Biochemist: This site poses a mixed chemical problem: aromatic and aliphatic side chains on a helix lie beside strands and loops bearing charges and backbone polar groups. The target is the molybdopterin-guanine dinucleotide biosynthesis protein B (MobB) domain-containing protein from Methanocorpusculaceae, and the binder is a helical 68-residue minibinder.

Target sequence: MRVINIIGHSNSGKTTLVTKLVPLLANVGTVCTIKHMGHHIWELPPGKDTTVHFEAGASCGAGIDAEKTVLTLRGTDVYLVLDFYAWMGYEYAVVEGFKEEGFSCAVLGDLAADNCILTDPTVEELFAARDMFDEYVPKR

Starting binder: SKFTEEEREEAYIEVVRKLVDVARAHERYVAAVKANGGEETEEVKEAEKAFIKALEEFIEAYALYKSN

Modelled complex:
């Protein structure tokens, strides 16, 4: 699984770039995504029973509708999610943020990064370089 | 009681396996719903039961891993 890490300061255009990249990758392989929400507590959809269950102290909850399932897990572990994606056999994982994890990355703006593949790429440049990013080896 | 390093590693692997089982059972459930035109047939009910069971097993595995 190729991990395509996109990093930059807040409002540097990371989400816009991810939104443009995912459809291009989906035409050539299977794609999954992760976003670092930073130091903010991500607000779950208000007024939903799964949000109420999580706030009551549930270790894990699930919301199920006719089209989708959302799992809410208590805890923070990007590597559990990446291991799960790799075991599913997904070909590309687009990771927005997690700048301190040392993934090979595309950088938007002046953020310093040790494993920078591209700086301020267009979506076309990023897509063309998709296989230059490091392969993920599951931690187990 | 706390896990040894080997028991923790086995519990982690089990969490990942059960999560894969959930994802695959969900795909089969969604496929069954589409194949039956949204009707609650026996095929759809059996696929739903399998998906809920996979979800329960994952929740148990995750709770065990997080508590030890």
């Amino acid at each position: 699984m190729r991990v395509i890490n996109i990093i930059g300061h807040s409002n540097s255009g990371k989400t816009t770039l991810v939104t443009k990249l995912v459809p291009l990758l989906a035409n050539v392989g299977t794609v999954c995504t992760i976003k670092h929400m930073g130091h903010h507590i991500w607000e779950l959809p208000p007024g939903k029973d799964t949000t109420v269950h999580f706030e009551a102290g549930a270790s894990c909850g699930a919301g199920i509708d006719a089209e989708k399932t959302v799992l809410t897990l208590r805890g923070t572990d990007v590597y559990l999610v990446l291991d799960f994606y790799a075991w599913m056999g997904y070909e590309y994982a687009v990771v927005e943020g997690f700048k301190e994890e040392g993934f090979s990355c595309a950088v938007l703006g002046d953020l310093a990064a040790d494993n920078c593949i591209l700086t301020d790429p267009t979506v076309e440049e990023l897509f063309a370089a998709r296989d230059m990013f490091d392969e993920y080896v599951p931690k187990r | 009681s706390k896990f040894t390093e080997e028991e923790r590693e086995e519990a982690y692997i089990e969490v990942v396996r059960k999560l894969v089982d959930v994802a695959r059972a969900h795909e089969r459930y969604v496929a069954a719903v589409k194949a039956n035109g949204g009707e609650e047939t026996e095929e759809v009910k059996e696929a739903e039961k399998a998906f809920i069971k996979a979800l329960e097993e994952f929740i148990e595995a995750y709770a065990l891993y997080k508590s030890n």

Structural biologist: All structures and binding effects here are computed, not measured. The starting binder has no reliable pose, so its contacts are unknown. Each design is compared with the parent sequence, the best so far.

Biochemist: What's I to V at position 13, in the binder's first helix, likely to do to binding?

Structural biologist: Likely nothing. Removing one carbon leaves the pose unresolved, and the parent sequence stays.

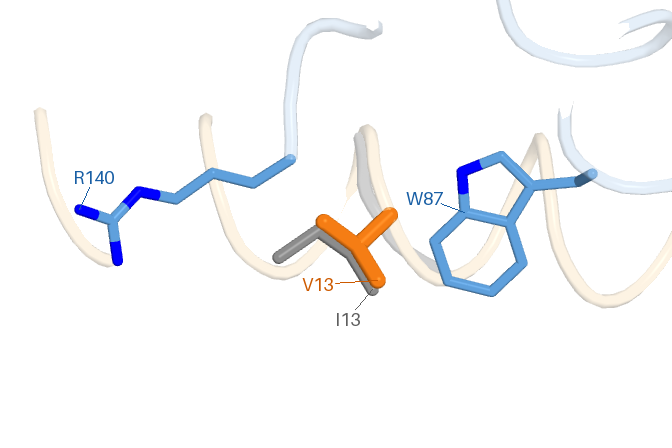
I to V at position 13 near target W87 and R140, with the old side chain gray, the new one orange and target residues blue. Only one of the repeated predictions is pictured each time, with dashes for its possible hydrogen bonds; a bond that most other predictions lack is treated as absent in the text.

Biochemist: Take L to F at positions 19 and 55, one in each helix. Better, worse or tie?

Structural biologist: Worse, by prediction. No convincing pose emerges to show whether either ring is responsible.

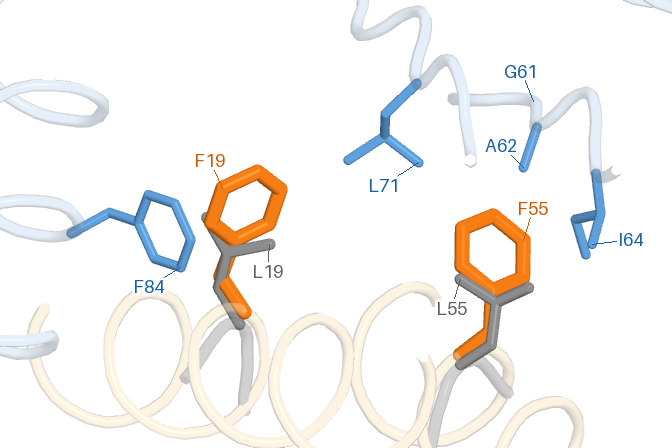
L to F at positions 19 and 55, with target A62, I64, L71 and F84.

Biochemist: Is H to T at position 26, with Y to T at position 62, an upgrade?

Structural biologist: No, a predicted downgrade. Both rings give way to short side chains, but without a dependable pose the cause stays open.

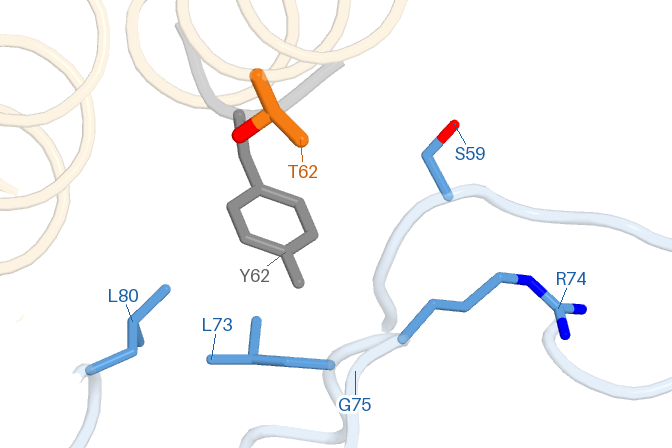
Y to T at position 62, with target L73, R74 and G75.

Biochemist: Is V to L at position 20, in the first helix, likely to hurt the interaction?

Structural biologist: Yes, it likely does. The binder still has no settled placement, so contacts can't explain why.

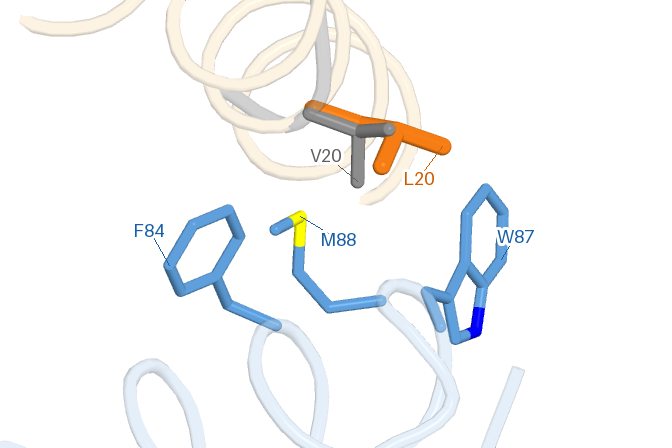
V to L at position 20, with target F84, W87 and M88.

Biochemist: Does H to Q at position 26, on its own, damage the interface?

Structural biologist: No, it likely benefits binding. A credible pose appears, with Q26 hydrogen-bonded to T69 on a target strand. The flexible amide may reach that partner more easily than histidine's ring. This becomes the parent sequence.

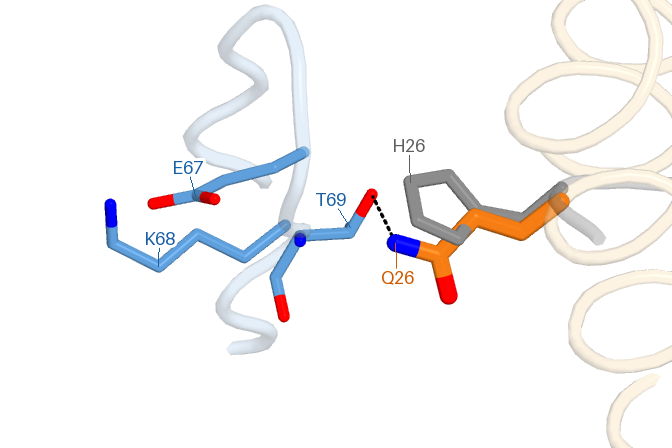
H to Q at position 26, with target E67, K68 and T69.

Biochemist: Binder L55 rests against target A62 and I64. What should L to V at position 55 do?

Structural biologist: Likely nothing, so it isn't kept. Valine retains I64 and loses A62, while binder I13 picks up target R140. This strand contact seems to tolerate trimming.

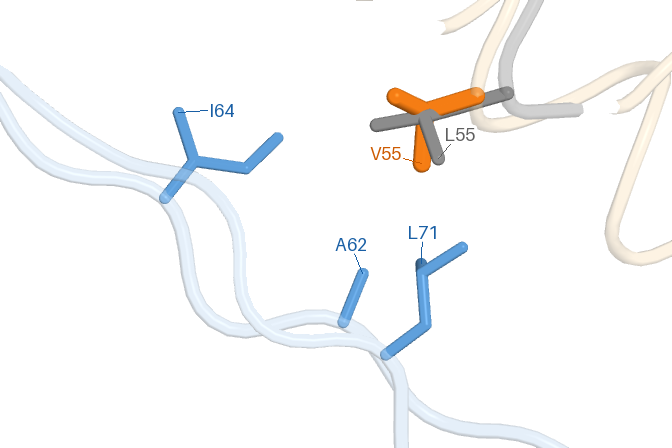
L to V at position 55, with target A62, I64 and L71.

Biochemist: Binder V20 now nestles among target F84, W87 and M88. How would you tag V to L at position 20 in this background?

Structural biologist: Worse again in the prediction. The pose becomes uncertain. Leucine is also hydrophobic, so I suspect its greater length or different branching fits this cluster poorly.

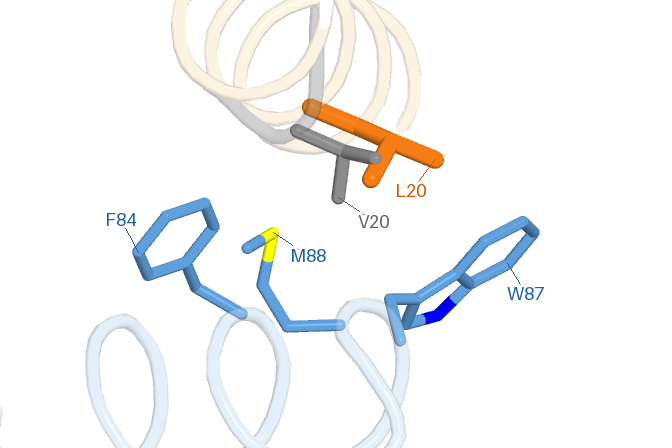
V to L at position 20, with target F84, W87 and M88.

Biochemist: Binder V16 touches target D83, F84 and W87, and Q26 bonds to T69. Is V to Q at position 16, with Q to K at position 26, an upgrade?

Structural biologist: No, a large predicted downgrade, with no trustworthy pose. A polar amide may suit the aromatic patch badly, and lysine cannot accept a hydrogen bond as glutamine can. Either could be responsible.

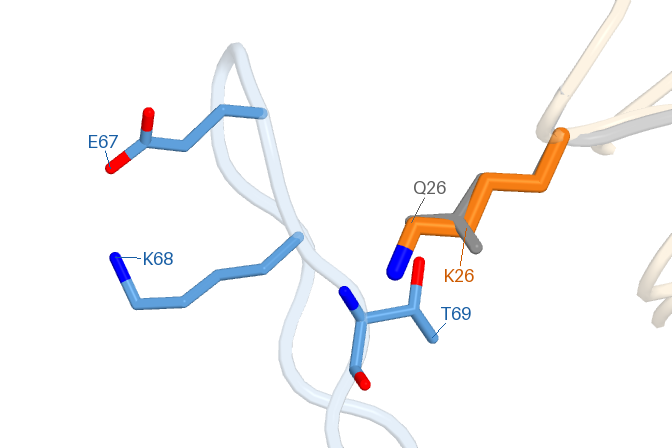
Q to K at position 26, overlaid on the earlier pose, with target E67, K68 and T69.

Biochemist: Binder I13 and R17 both lean on target W87. Would I to Y at position 13, with R to Q at position 17, hurt?

Structural biologist: No, it should help greatly. Both still contact W87, Y13 also lies against target R140, and binder E9 and E10 form salt bridges to that arginine. Tyrosine offers a broad face, and removing a positive charge may make R140 more welcome, but I can't divide the credit. Both changes enter the parent sequence.

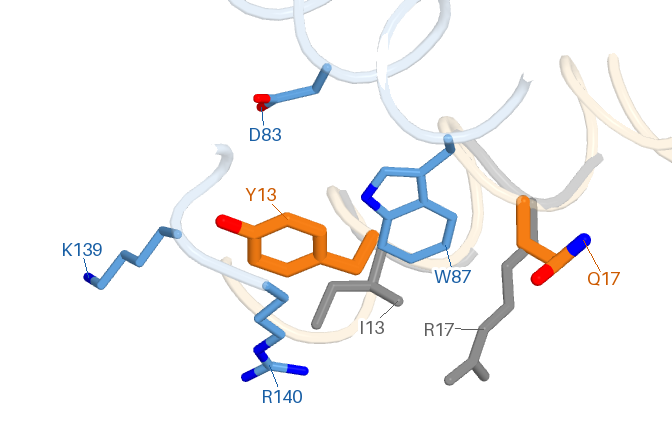
I to Y at position 13 and R to Q at position 17, with target D83, W87, K139 and R140.

Biochemist: Binder Y29 has no consistent target contact. Does Y to F at position 29 do damage?

Structural biologist: No, binding likely holds. Phenylalanine finds no lasting partner either, so the hydroxyl seems dispensable here. The parent sequence stays.

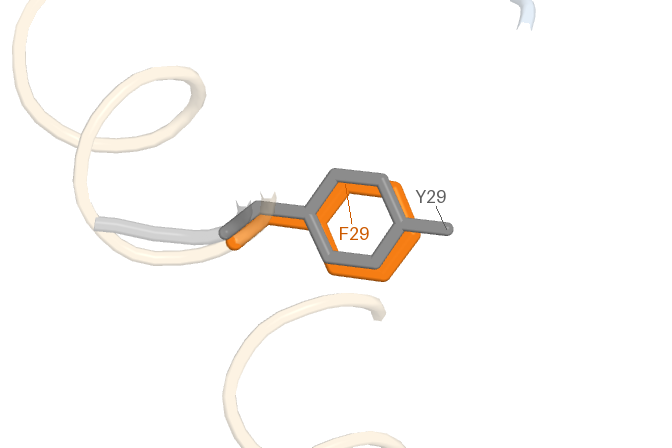
Y to F at position 29, with no target residue close enough to draw.

Biochemist: Binder E10 pairs with target R140, and V20 meets F84, W87 and M88. What's expected from E to L at position 10 with V to K at position 20?

Structural biologist: Much weaker predicted binding, and no reliable pose. Leucine can't form the salt bridge, and lysine brings length and charge to a hydrophobic cluster. Both are plausible costs.

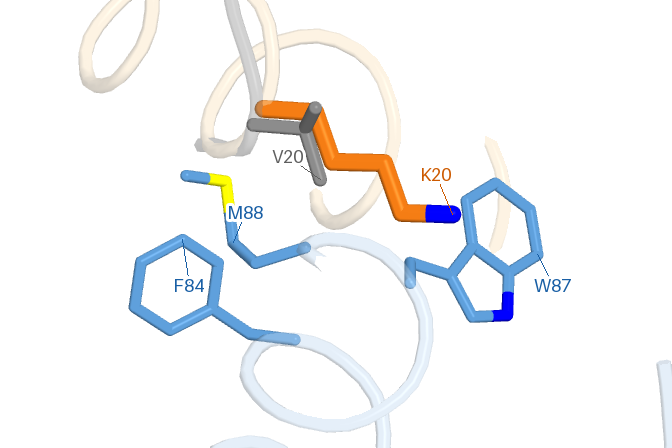
V to K at position 20, overlaid on the earlier pose, with target F84, W87 and M88.

Biochemist: Binder F51, in the second helix, presses on target I64 and T69. For F to S at position 51: better, worse or tie?

Structural biologist: Better, the prediction says. Serine only grazes I64, but binder Q26 now engages the target's D65 backbone and K68 as well as T69. Removing the ring probably lets glutamine settle against the strand. S51 joins the parent sequence.

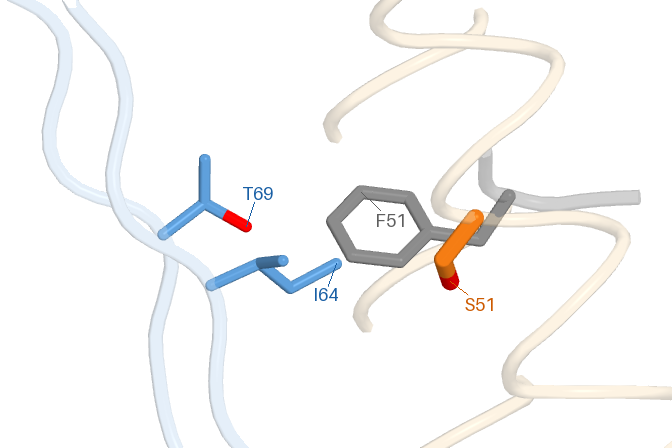
F to S at position 51, with target I64 and T69.

Biochemist: Binder E10 pairs with target R140, and L19 touches F84. Is E to R at position 10, with L to F at position 19, an upgrade?

Structural biologist: No, a steep predicted downgrade. F19 keeps F84 and adds L71, and a few other strand contacts appear. However, R10 has no stable partner, and binder E9 loses its salt bridge to target K139. Charge repulsion is a reasonable suspect, though F19 has now appeared in two losing pairs.

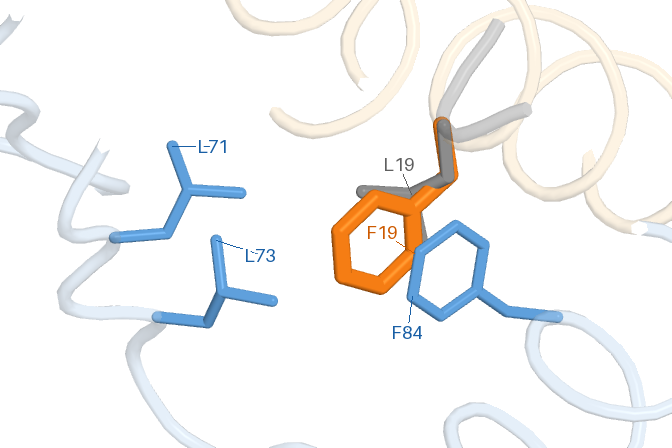
L to F at position 19, with target L71, L73 and F84.

Biochemist: Binder V30 contacts target E67, while Y62 lies on L73 and hydrogen-bonds to the R74 backbone. Would V to S at position 30, with Y to L at position 62, hurt?

Structural biologist: No, the interaction probably stays the same. L62 only brushes L73, but S30 bonds to the target's A66 backbone, and binder Q26 and K66 gain backbone bonds to T69 and R74. Gains may offset losses, and neither change is kept.

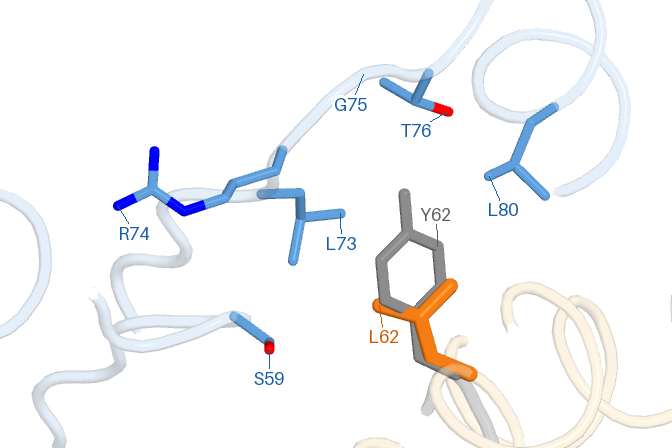
Y to L at position 62, with target L73, R74 and G75.

Biochemist: Binder S51 makes only glancing contact with target I64. Does S to W at position 51 damage the interface?

Structural biologist: Yes, binding likely suffers badly. W51 and binder L55 both contact I64, but Q26 loses the target's D65 backbone and K68, and binder Y29 loses the contact it has by now with D65. As with phenylalanine, bulk here seems to hold the first helix away from the target.

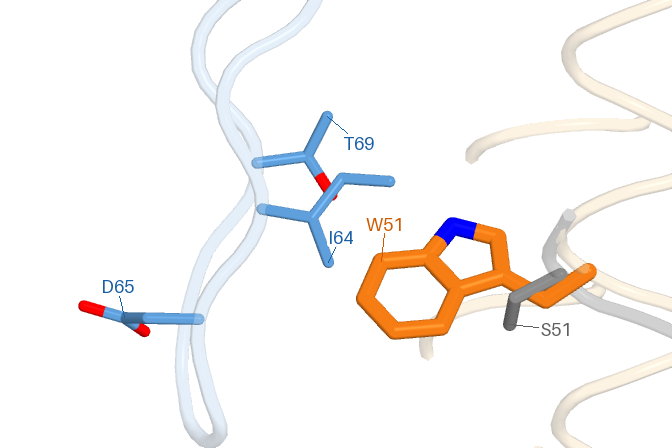
S to W at position 51, with target I64, D65 and T69.

Biochemist: Binder K66 touches target G75 and hydrogen-bonds to its backbone. What's K to Q at position 66 likely to do?

Structural biologist: Likely nothing, and lysine stays. Glutamine merely skims R74 and G75, suggesting that this loop bond contributes little.

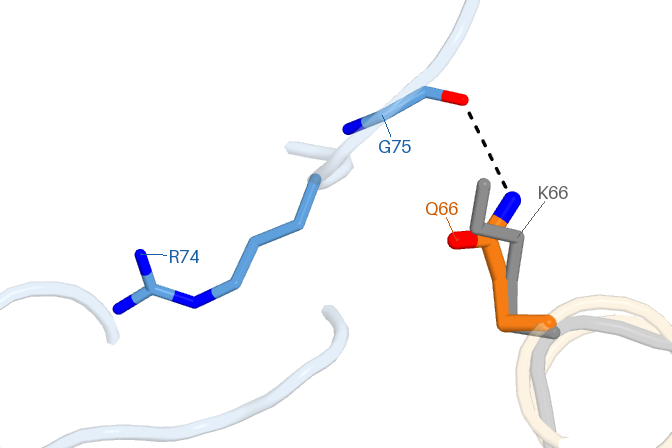
K to Q at position 66, with target R74 and G75.

Biochemist: Which design is best overall?

Structural biologist: The one carrying Y13, Q17, Q26 and S51. It is predicted to bind far better than the start, with a confidently modelled interface.

Final binder: SKFTEEEREEAYYEVVQKLVDVARAQERYVAAVKANGGEETEEVKEAEKASIKALEEFIEAYALYKSN

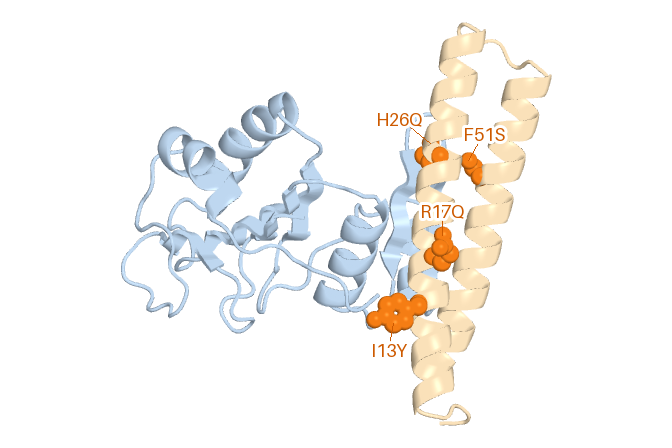
The whole final complex, with the target pale blue, the binder pale orange and side chains that differ from the start as orange spheres.

Biochemist: So what does this target want from a binder?

Structural biologist: The predictions favor a first helix that covers the target's L80, F84, W87 and M88 with compact hydrophobic side chains: V15, V16, L19, V20 and A23. Binder Y12 and R24 add hydrogen bonds on either side. At one end, they favor acidic E9 and E10 facing target K139 and R140, with aromatic Y13 and neutral Q17 as a pair against W87. At the other, they favor the Q26 amide at target D65, K68 and T69, with a small residue at binder position 51 apparently leaving it room.

The second helix contacts the strands through L55, F58 and Y62, and binder positions 29, 55 and 66 tolerate the modest changes tried. The clearest things to avoid are large rings at 51 and leucine at 20. Lysine at 20 or 26, glutamine at 16, phenylalanine at 19 and loss of the acid at 10 also look unfavorable, though each appears only in paired changes.